# A nanobody against a chaperone ATPase

The target is an ATPase with chaperone activity from Pseudomonadota, or possibly one domain of it.

Target sequence: MADDYQIEIPPSFTALYTDARHRLTVPLAWLRERYEVCEDLAQQLIESAQHIHHDLGVPQHEVLQRMQAGLLTPEAGFDAAQGRWVLLRLTELLGWGWDWERG

Starting nanobody, numbered sequentially along the chain: DVQLVESGGGLVQAGGSLRLSCAASGFPISSYYTYWGRQAPGKGREWVSGINPYTDSEAYASSVKGRFTISRDNAKNTLYLQMNNLKPEDTALYYCAREGYKGYASDYWGQGTQVTVSS

The predicted pose of the binder on its target:
Amino acid sequence: MADDYQIEIPPSFTALYTDARHRLTVPLAWLRERYEVCEDLAQQLIESAQHIHHDLGVPQHEVLQRMQAGLLTPEAGFDAAQGRWVLLRLTELLGWGWDWERG
Amino acid sequence: DVQLVESGGGLVQAGGSLRLSCAASGFPISSYYTYWGRQAPGKGREWVSGINPYTDSEAYASSVKGRFTISRDNAKNTLYLQMNNLKPEDTALYYCAREGYKGYASDYWGQGTQVTVSS
């Protein structure tokens, strides 16, 4: 019972869809589904990011730059807030720095 | 169909210059991360230079900084690599590539163009 509540949606994702009074601007079921899609993608990107960095020799910040570009293509189907969240989550999962804009 | 076709390779003496072209079709280069890589005989692929379509920032491997310049012509859907002050260590098959779907699918590659730098 309590486990669902404790592992559902992190505050960082919920904040993307709250107004100035901290109220959700979207249905909870939609928010949960979107969070699960975004978290799954961040997890999938771990292996790709590591391969690009270690096997292709791309510096960490440039790996993040290319991941951002891929998430923002029109075909990807994410809004900018979701794409940014996925990128930050990926950076966290990899243990890389926050400065993904440095060239 | 996504296609990338490289040209402009050849044999050049050390200190010389070459300009590689990559004609892209099936996608607009203005919307995708695209890059040049190279592969020397018996070695793995090495990223050389890339361009972020949203920030227009260019990045270079440390081994080529100051000598190579990436650029693109969105109207011609073409990516370029200007290579100056070439060294024998630059000898490789040079290929252009586009990042795969959503950043996790396999990249799309050209067949490559050979660059050979002699002493």

All structures and binding outcomes here come from computation, and none from measurement.

## The CDR2 and CDR3 loops

The first candidate carries Y54M in CDR2. The nanobody's Tyr54 rests against target Ala69 and Leu72 and hydrogen-bonds to the backbone of Leu72 and Thr73. The replacement is predicted to diminish binding and is dropped. No reliable pose emerges, but methionine may be a poor substitute for the ring and its hydroxyl.

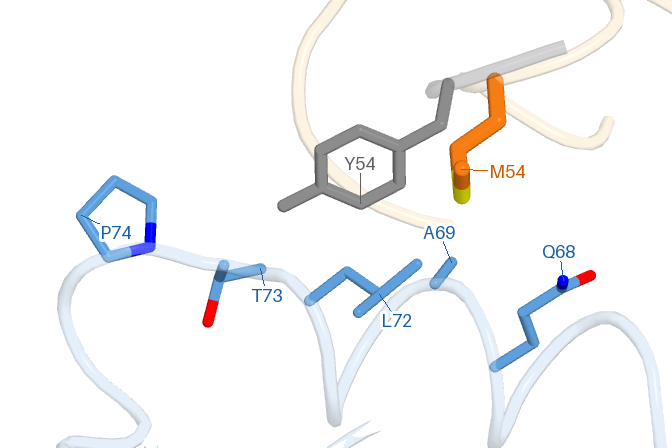
Y54M near target Gln68, Ala69, Leu72, Thr73 and Pro74, with the old side chain gray, the new one orange and target residues blue. Each close-up shows one of several predicted models, with close polar atoms joined by dashes; the text goes by what most predictions agree on, which may be fewer bonds.

In CDR3, K102R replaces a lysine that lies against target Ala76 and Phe78. This candidate is predicted to bind more tightly and becomes the best design so far. The arginine only grazes target Leu41 and Leu45, so its contacts do not readily explain the gain.

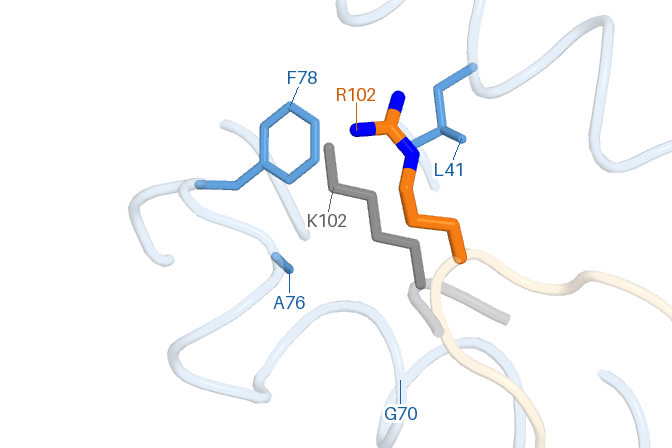
K102R with target Leu41, Gly70, Ala76 and Phe78.

G103F puts a ring on the neighboring glycine, whose backbone hydrogen-bonds to target Ser48. It is predicted to destabilize the complex severely, and glycine stays. The variant cannot be placed with confidence. The loop may lack room for a ring, or need a backbone shape that glycine adopts most easily.

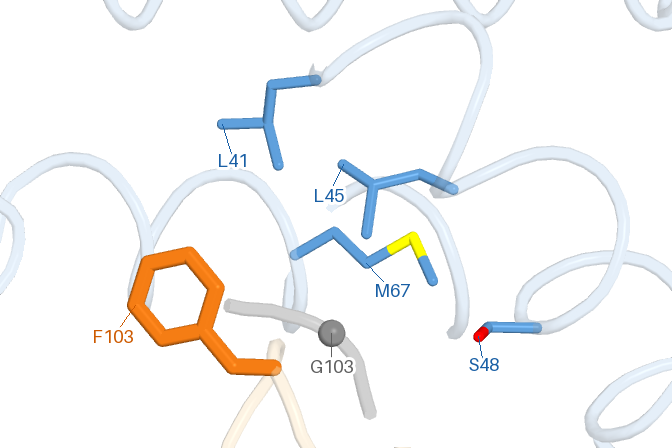
G103F with target Leu41, Leu45, Ser48 and Met67.

Y54M returns, now alongside K102R, in a design where Tyr54 leans on target Ala69 and Leu72. The candidate is predicted to bind far more weakly and is set aside. Methionine reaches the same residues, but the pose shifts. Nanobody Gly103 gains a backbone hydrogen bond to target Arg66, while Tyr32 leaves target Thr73 and Glu75 and Tyr33 stops packing against target Glu62. The ring may therefore help seat CDR1.

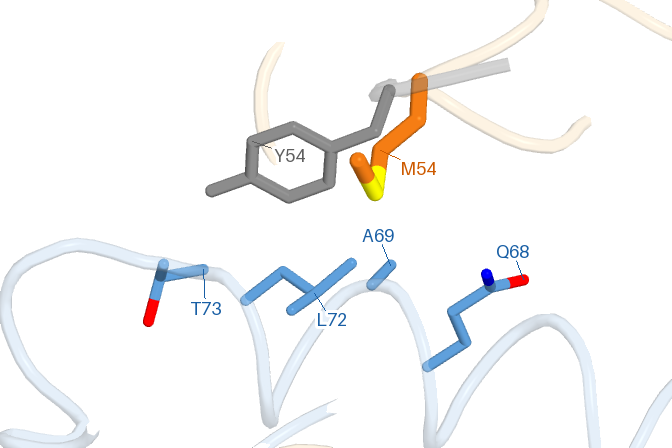
Y54M with target Gln68, Ala69, Leu72 and Thr73.

A105S adds a hydroxyl to a CDR3 alanine that has no lasting target contact. The replacement is predicted to diminish binding sharply and is not kept. Serine finds no steady partner either. Nanobody Tyr104 gains a backbone hydrogen bond to target Ser48, but Tyr32 loses its bond to target Glu75, Asn52 its bond to the target's Gln65 backbone, and Tyr33 its packing against target Glu62. The effect may be indirect, through loop shape.

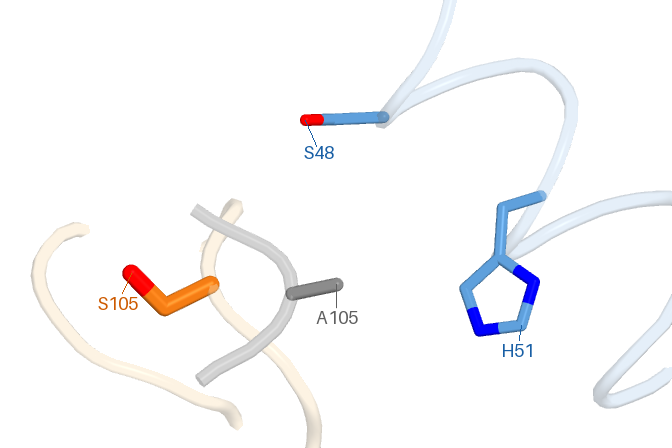
A105S with target Ser48 and His51.

R102L removes the arginine that skims target Leu41 and Leu45. This candidate is predicted to bind worse, so arginine remains. Leucine settles against target Leu45, Gly70 and Leu71, and nanobody Tyr104 gains a hydrogen bond to target Gln44. However, nanobody Tyr32 leaves target Thr73, and framework Trp47 loses its backbone bond to target Leu56. Closer local packing seems to cost contacts elsewhere.

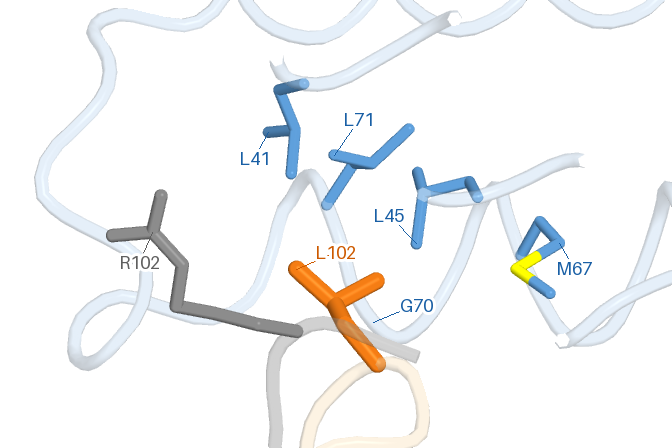
R102L with target Leu41, Leu45, Met67, Gly70 and Leu71.

G103Y places tyrosine at the nanobody glycine whose backbone bonds to target Ser48. It is predicted to bind far worse than the best design so far and is discarded. As with phenylalanine, no dependable pose is found, suggesting that a ring fits poorly here with or without a hydroxyl.

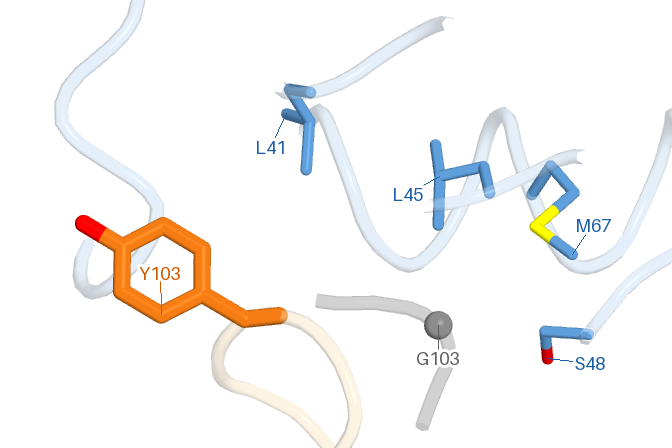
G103Y laid onto the earlier design's pose, with target Leu41, Leu45, Ser48 and Met67.

## Around target residues Gln65 to Gly70

E99M replaces a CDR3 glutamate that lies along target Arg66, forms a salt bridge with it and hydrogen-bonds to the backbone of target Gly70. The change is predicted to destabilize the complex greatly and is rejected. The resulting pose is uncertain. Methionine has comparable length but lacks the carboxylate, which probably anchors the loop.

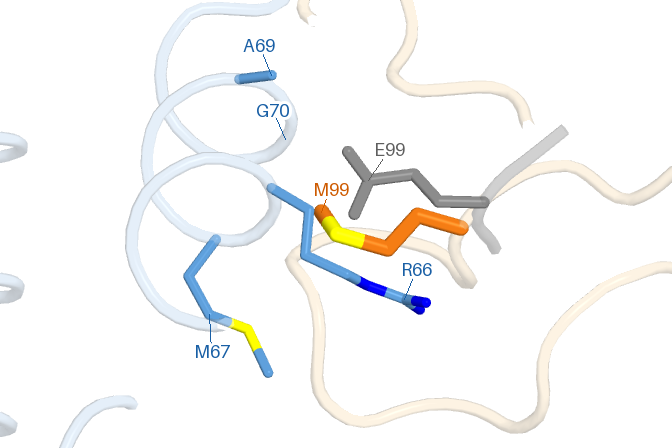
E99M with target Arg66, Met67, Ala69 and Gly70.

In CDR2, P53A changes a proline that just brushes target Ala69. The candidate is predicted to bind more weakly, and proline stays. Alanine makes no lasting contact. Framework Arg45 now meets target Leu56, but nanobody Trp47 and Asn52 lose their bonds to the target backbone at Leu56 and Gln65, respectively. Proline's rigidity may matter more than its contact.

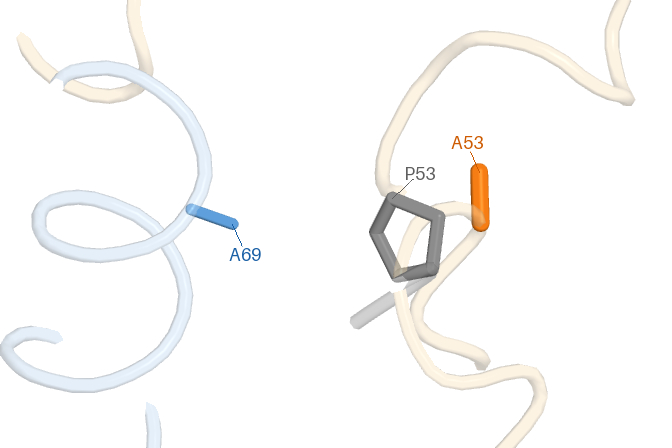
P53A with target Ala69.

T55H exchanges a CDR2 threonine that hydrogen-bonds to target Gln65. It is predicted to diminish binding and is not carried forward. Histidine only grazes that glutamine, and although framework Arg45 gains contact with target Leu56, nanobody Ala59 leaves target Glu62. The small hydroxyl is probably better placed for bonding than the larger ring.

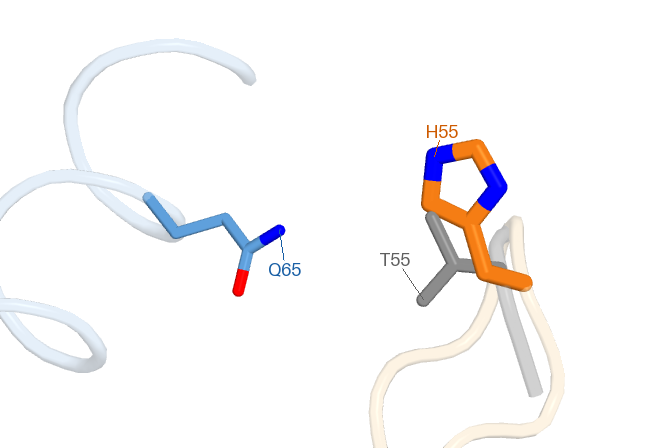
T55H beside target Gln65, with the old binder laid onto the new pose.

Y35K alters a CDR1 tyrosine in marginal contact with target Arg66. This candidate is predicted to bind far worse, so tyrosine is retained. No trustworthy pose results. Lysine could repel the target's arginine, or removing the ring could disturb the nanobody's own packing.

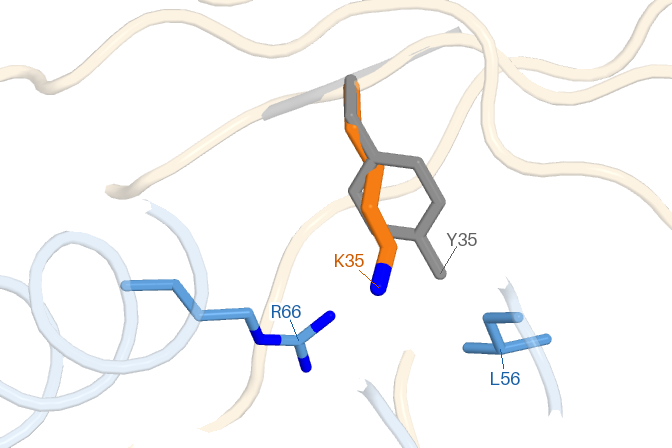
Y35K laid onto the earlier design's pose, with target Leu56 and Arg66.

## The loop tyrosines and their neighbors

Y104W enlarges a CDR3 tyrosine that lightly touches target Ser48. The replacement is predicted to destabilize the complex and is dropped. Tryptophan lies against target Leu41 and Leu45, reasonable partners for an aromatic ring, so the contacts leave this result unexplained.

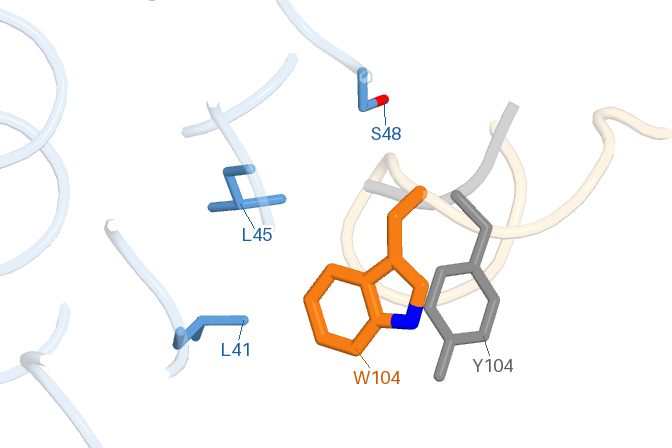
Y104W with target Leu41, Leu45 and Ser48.

E99S shortens the nanobody glutamate that pairs with target Arg66 and bonds to the target's Gly70 backbone. The candidate is predicted to bind much more weakly, and glutamate stays. There is no reliable pose to inspect. Serine is polar, but it is uncharged and probably too short to reach the same partners.

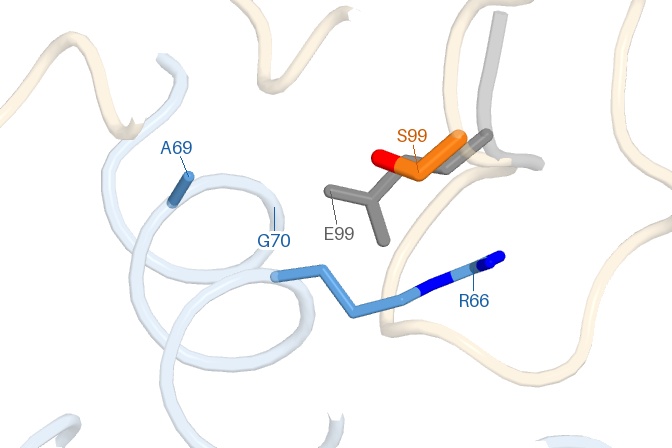
E99S with target Arg66, Ala69 and Gly70.

Y54L puts leucine where the nanobody's tyrosine meets target Ala69 and Leu72. It is predicted to diminish binding greatly and is set aside. Leucine keeps these contacts, yet nanobody Tyr32 loses target Thr73 and Glu75, and Trp47 loses its backbone bond to target Leu56. As with methionine, hydrophobic contact alone seems unable to hold the wider interface in register.

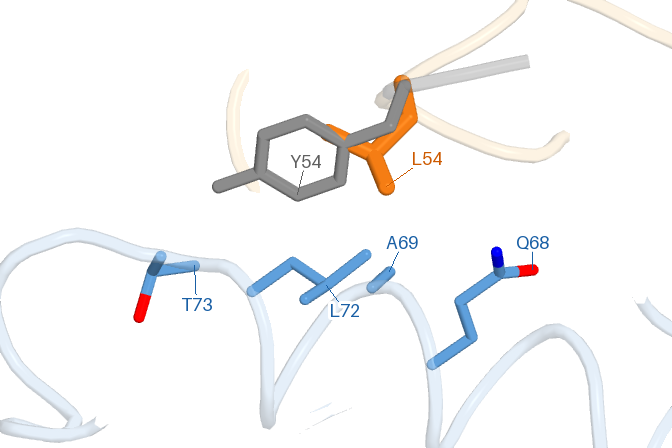
Y54L with target Gln68, Ala69, Leu72 and Thr73.

A105T revisits the CDR3 alanine that lacks a steady target partner. This candidate is predicted to bind far worse, so alanine remains. Threonine makes no steady contact either, leaving no direct explanation. Together with the serine result, this suggests little tolerance for added bulk or polarity.

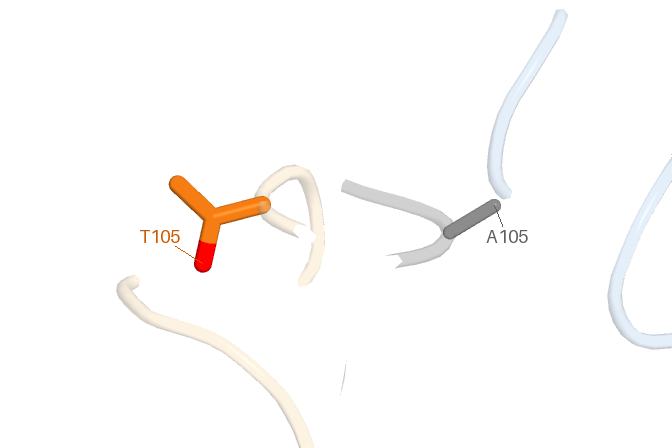
A105T with the old binder laid onto the new pose and no target residue close enough to draw.

Y101P replaces a CDR3 tyrosine that rests on target Glu75. The change is predicted to boost binding and joins K102R in the best design so far. Proline itself has no lasting target contact. Elsewhere in the loop, Glu99 gains packing against target Ala69, Tyr104 a hydrogen bond to target Gln44, and Ala105 a backbone bond to target Ser48, although Glu99 loses its salt bridge to target Arg66. Proline may hold CDR3 in a shape that presents its neighbors better.

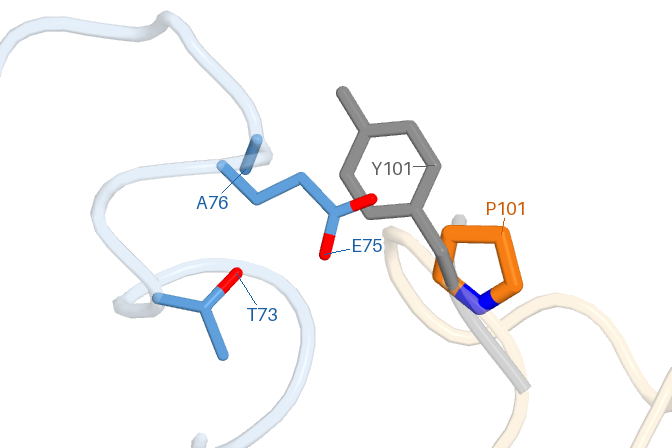
Y101P with target Thr73, Glu75 and Ala76.

## The target helix bearing Glu62 and Arg66

E99T replaces the nanobody glutamate, which now lies against target Arg66 and Ala69 and still bonds to the Gly70 backbone. It is predicted to destabilize the complex severely and is rejected. Threonine keeps only the Arg66 contact, and nanobody Ala105 loses its hold on target Ser48 and His51. With the salt bridge already absent, glutamate's value probably lies in combining reach with a hydrogen-bonding tip, which methionine, serine and threonine all fail to do.

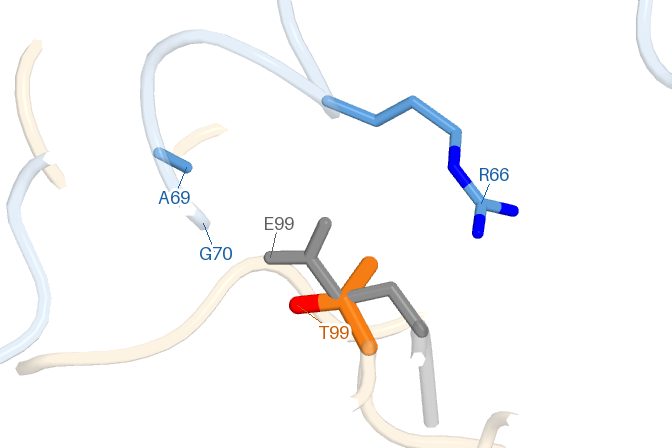
E99T with target Arg66, Ala69 and Gly70.

G50R introduces arginine at a CDR2 glycine that sits just within reach of target Glu62. The candidate is predicted to bind far more weakly, and glycine stays. No pose can be assigned confidently. Despite the opposite charge nearby, there may be no room for so long a side chain.

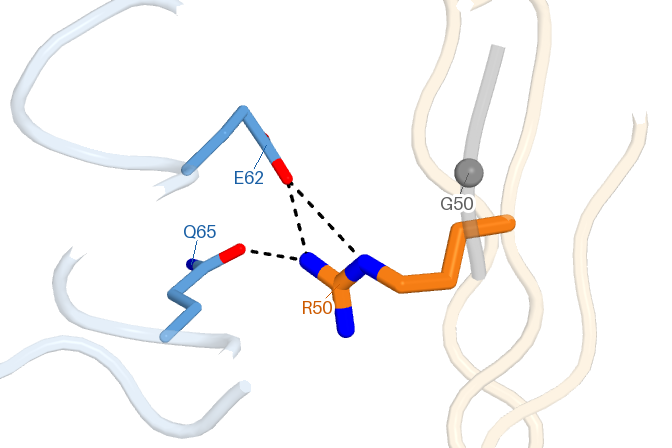
G50R with target Glu62 and Gln65.

N52G removes a CDR2 asparagine that hydrogen-bonds to target Gln65 and Gln68, including the Gln65 backbone. The replacement is predicted to diminish binding sharply and is not kept. The pose is unresolved. Losing the amide probably breaks this network, and glycine may also loosen the loop.

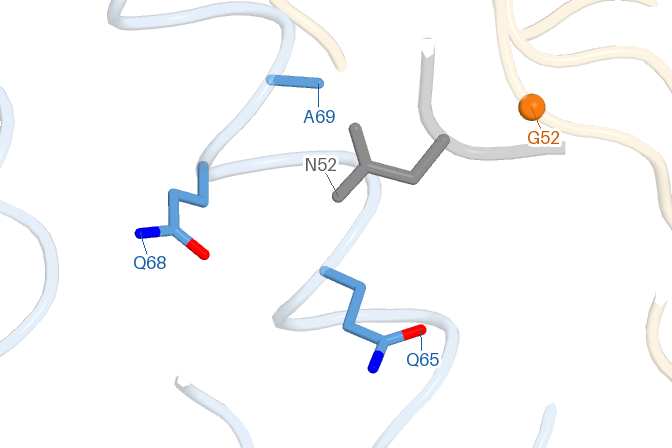
N52G with target Gln65, Gln68 and Ala69.

## The whole interface

The best design overall is K102R/Y101P. It is predicted to bind far better than the starting nanobody, with moderate confidence in the modelled interface.

Final sequence: DVQLVESGGGLVQAGGSLRLSCAASGFPISSYYTYWGRQAPGKGREWVSGINPYTDSEAYASSVKGRFTISRDNAKNTLYLQMNNLKPEDTALYYCAREGPRGYASDYWGQGTQVTVSS

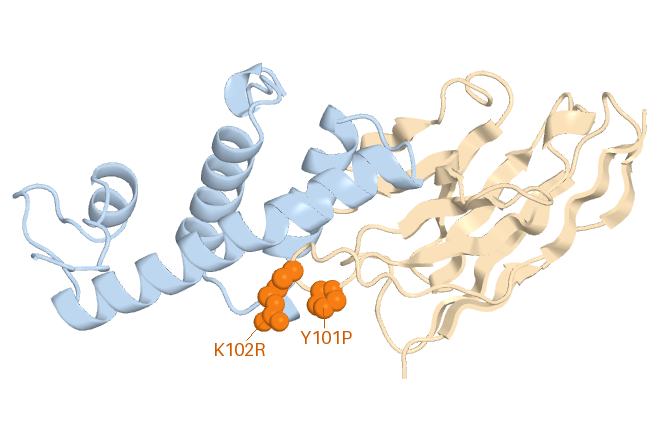
The final complex, with the target pale blue, the nanobody pale orange and the K102R/Y101P side chains as orange spheres.

The predictions favor a binder that meets the target's Glu62 to Leu72 helix with well-placed polar groups. Nanobody Asn52, Thr55 and Ser57 offer compact hydrogen-bonding side chains to target Gln65, and Tyr33 bonds to target Glu62. In CDR3, Glu99 reaches the target's Gly70 backbone while Asp107 pairs with target Arg66.

Aromatic residues surround this polar center. Nanobody Tyr54 covers target Ala69 and Leu72, Tyr32 meets target Thr73 and Glu75, Tyr104 lies on target Leu41 and Leu45, and Trp47 holds the target's Leu56 to Pro59 stretch. The roles of nanobody Tyr32, Tyr33, Trp47, Ser57 and Asp107 rest on modelled contacts alone, since no candidate replaces them.

Within CDR3, the predictions prefer proline at 101, arginine at 102, which finally rests against target Ala76 and Phe78, and alanine at 105, which ends up against target Ser48, His51 and Ile52. They disfavor bulk at nanobody Gly50 and Gly103, hydroxyls at 105, aliphatic chains at 54, lysine at 35, histidine at 55 and tryptophan at 104, as well as giving up Asn52, Pro53 or Glu99. Preserving polar anchors and loop shape appears to serve predicted binding better than adding hydrophobic contact.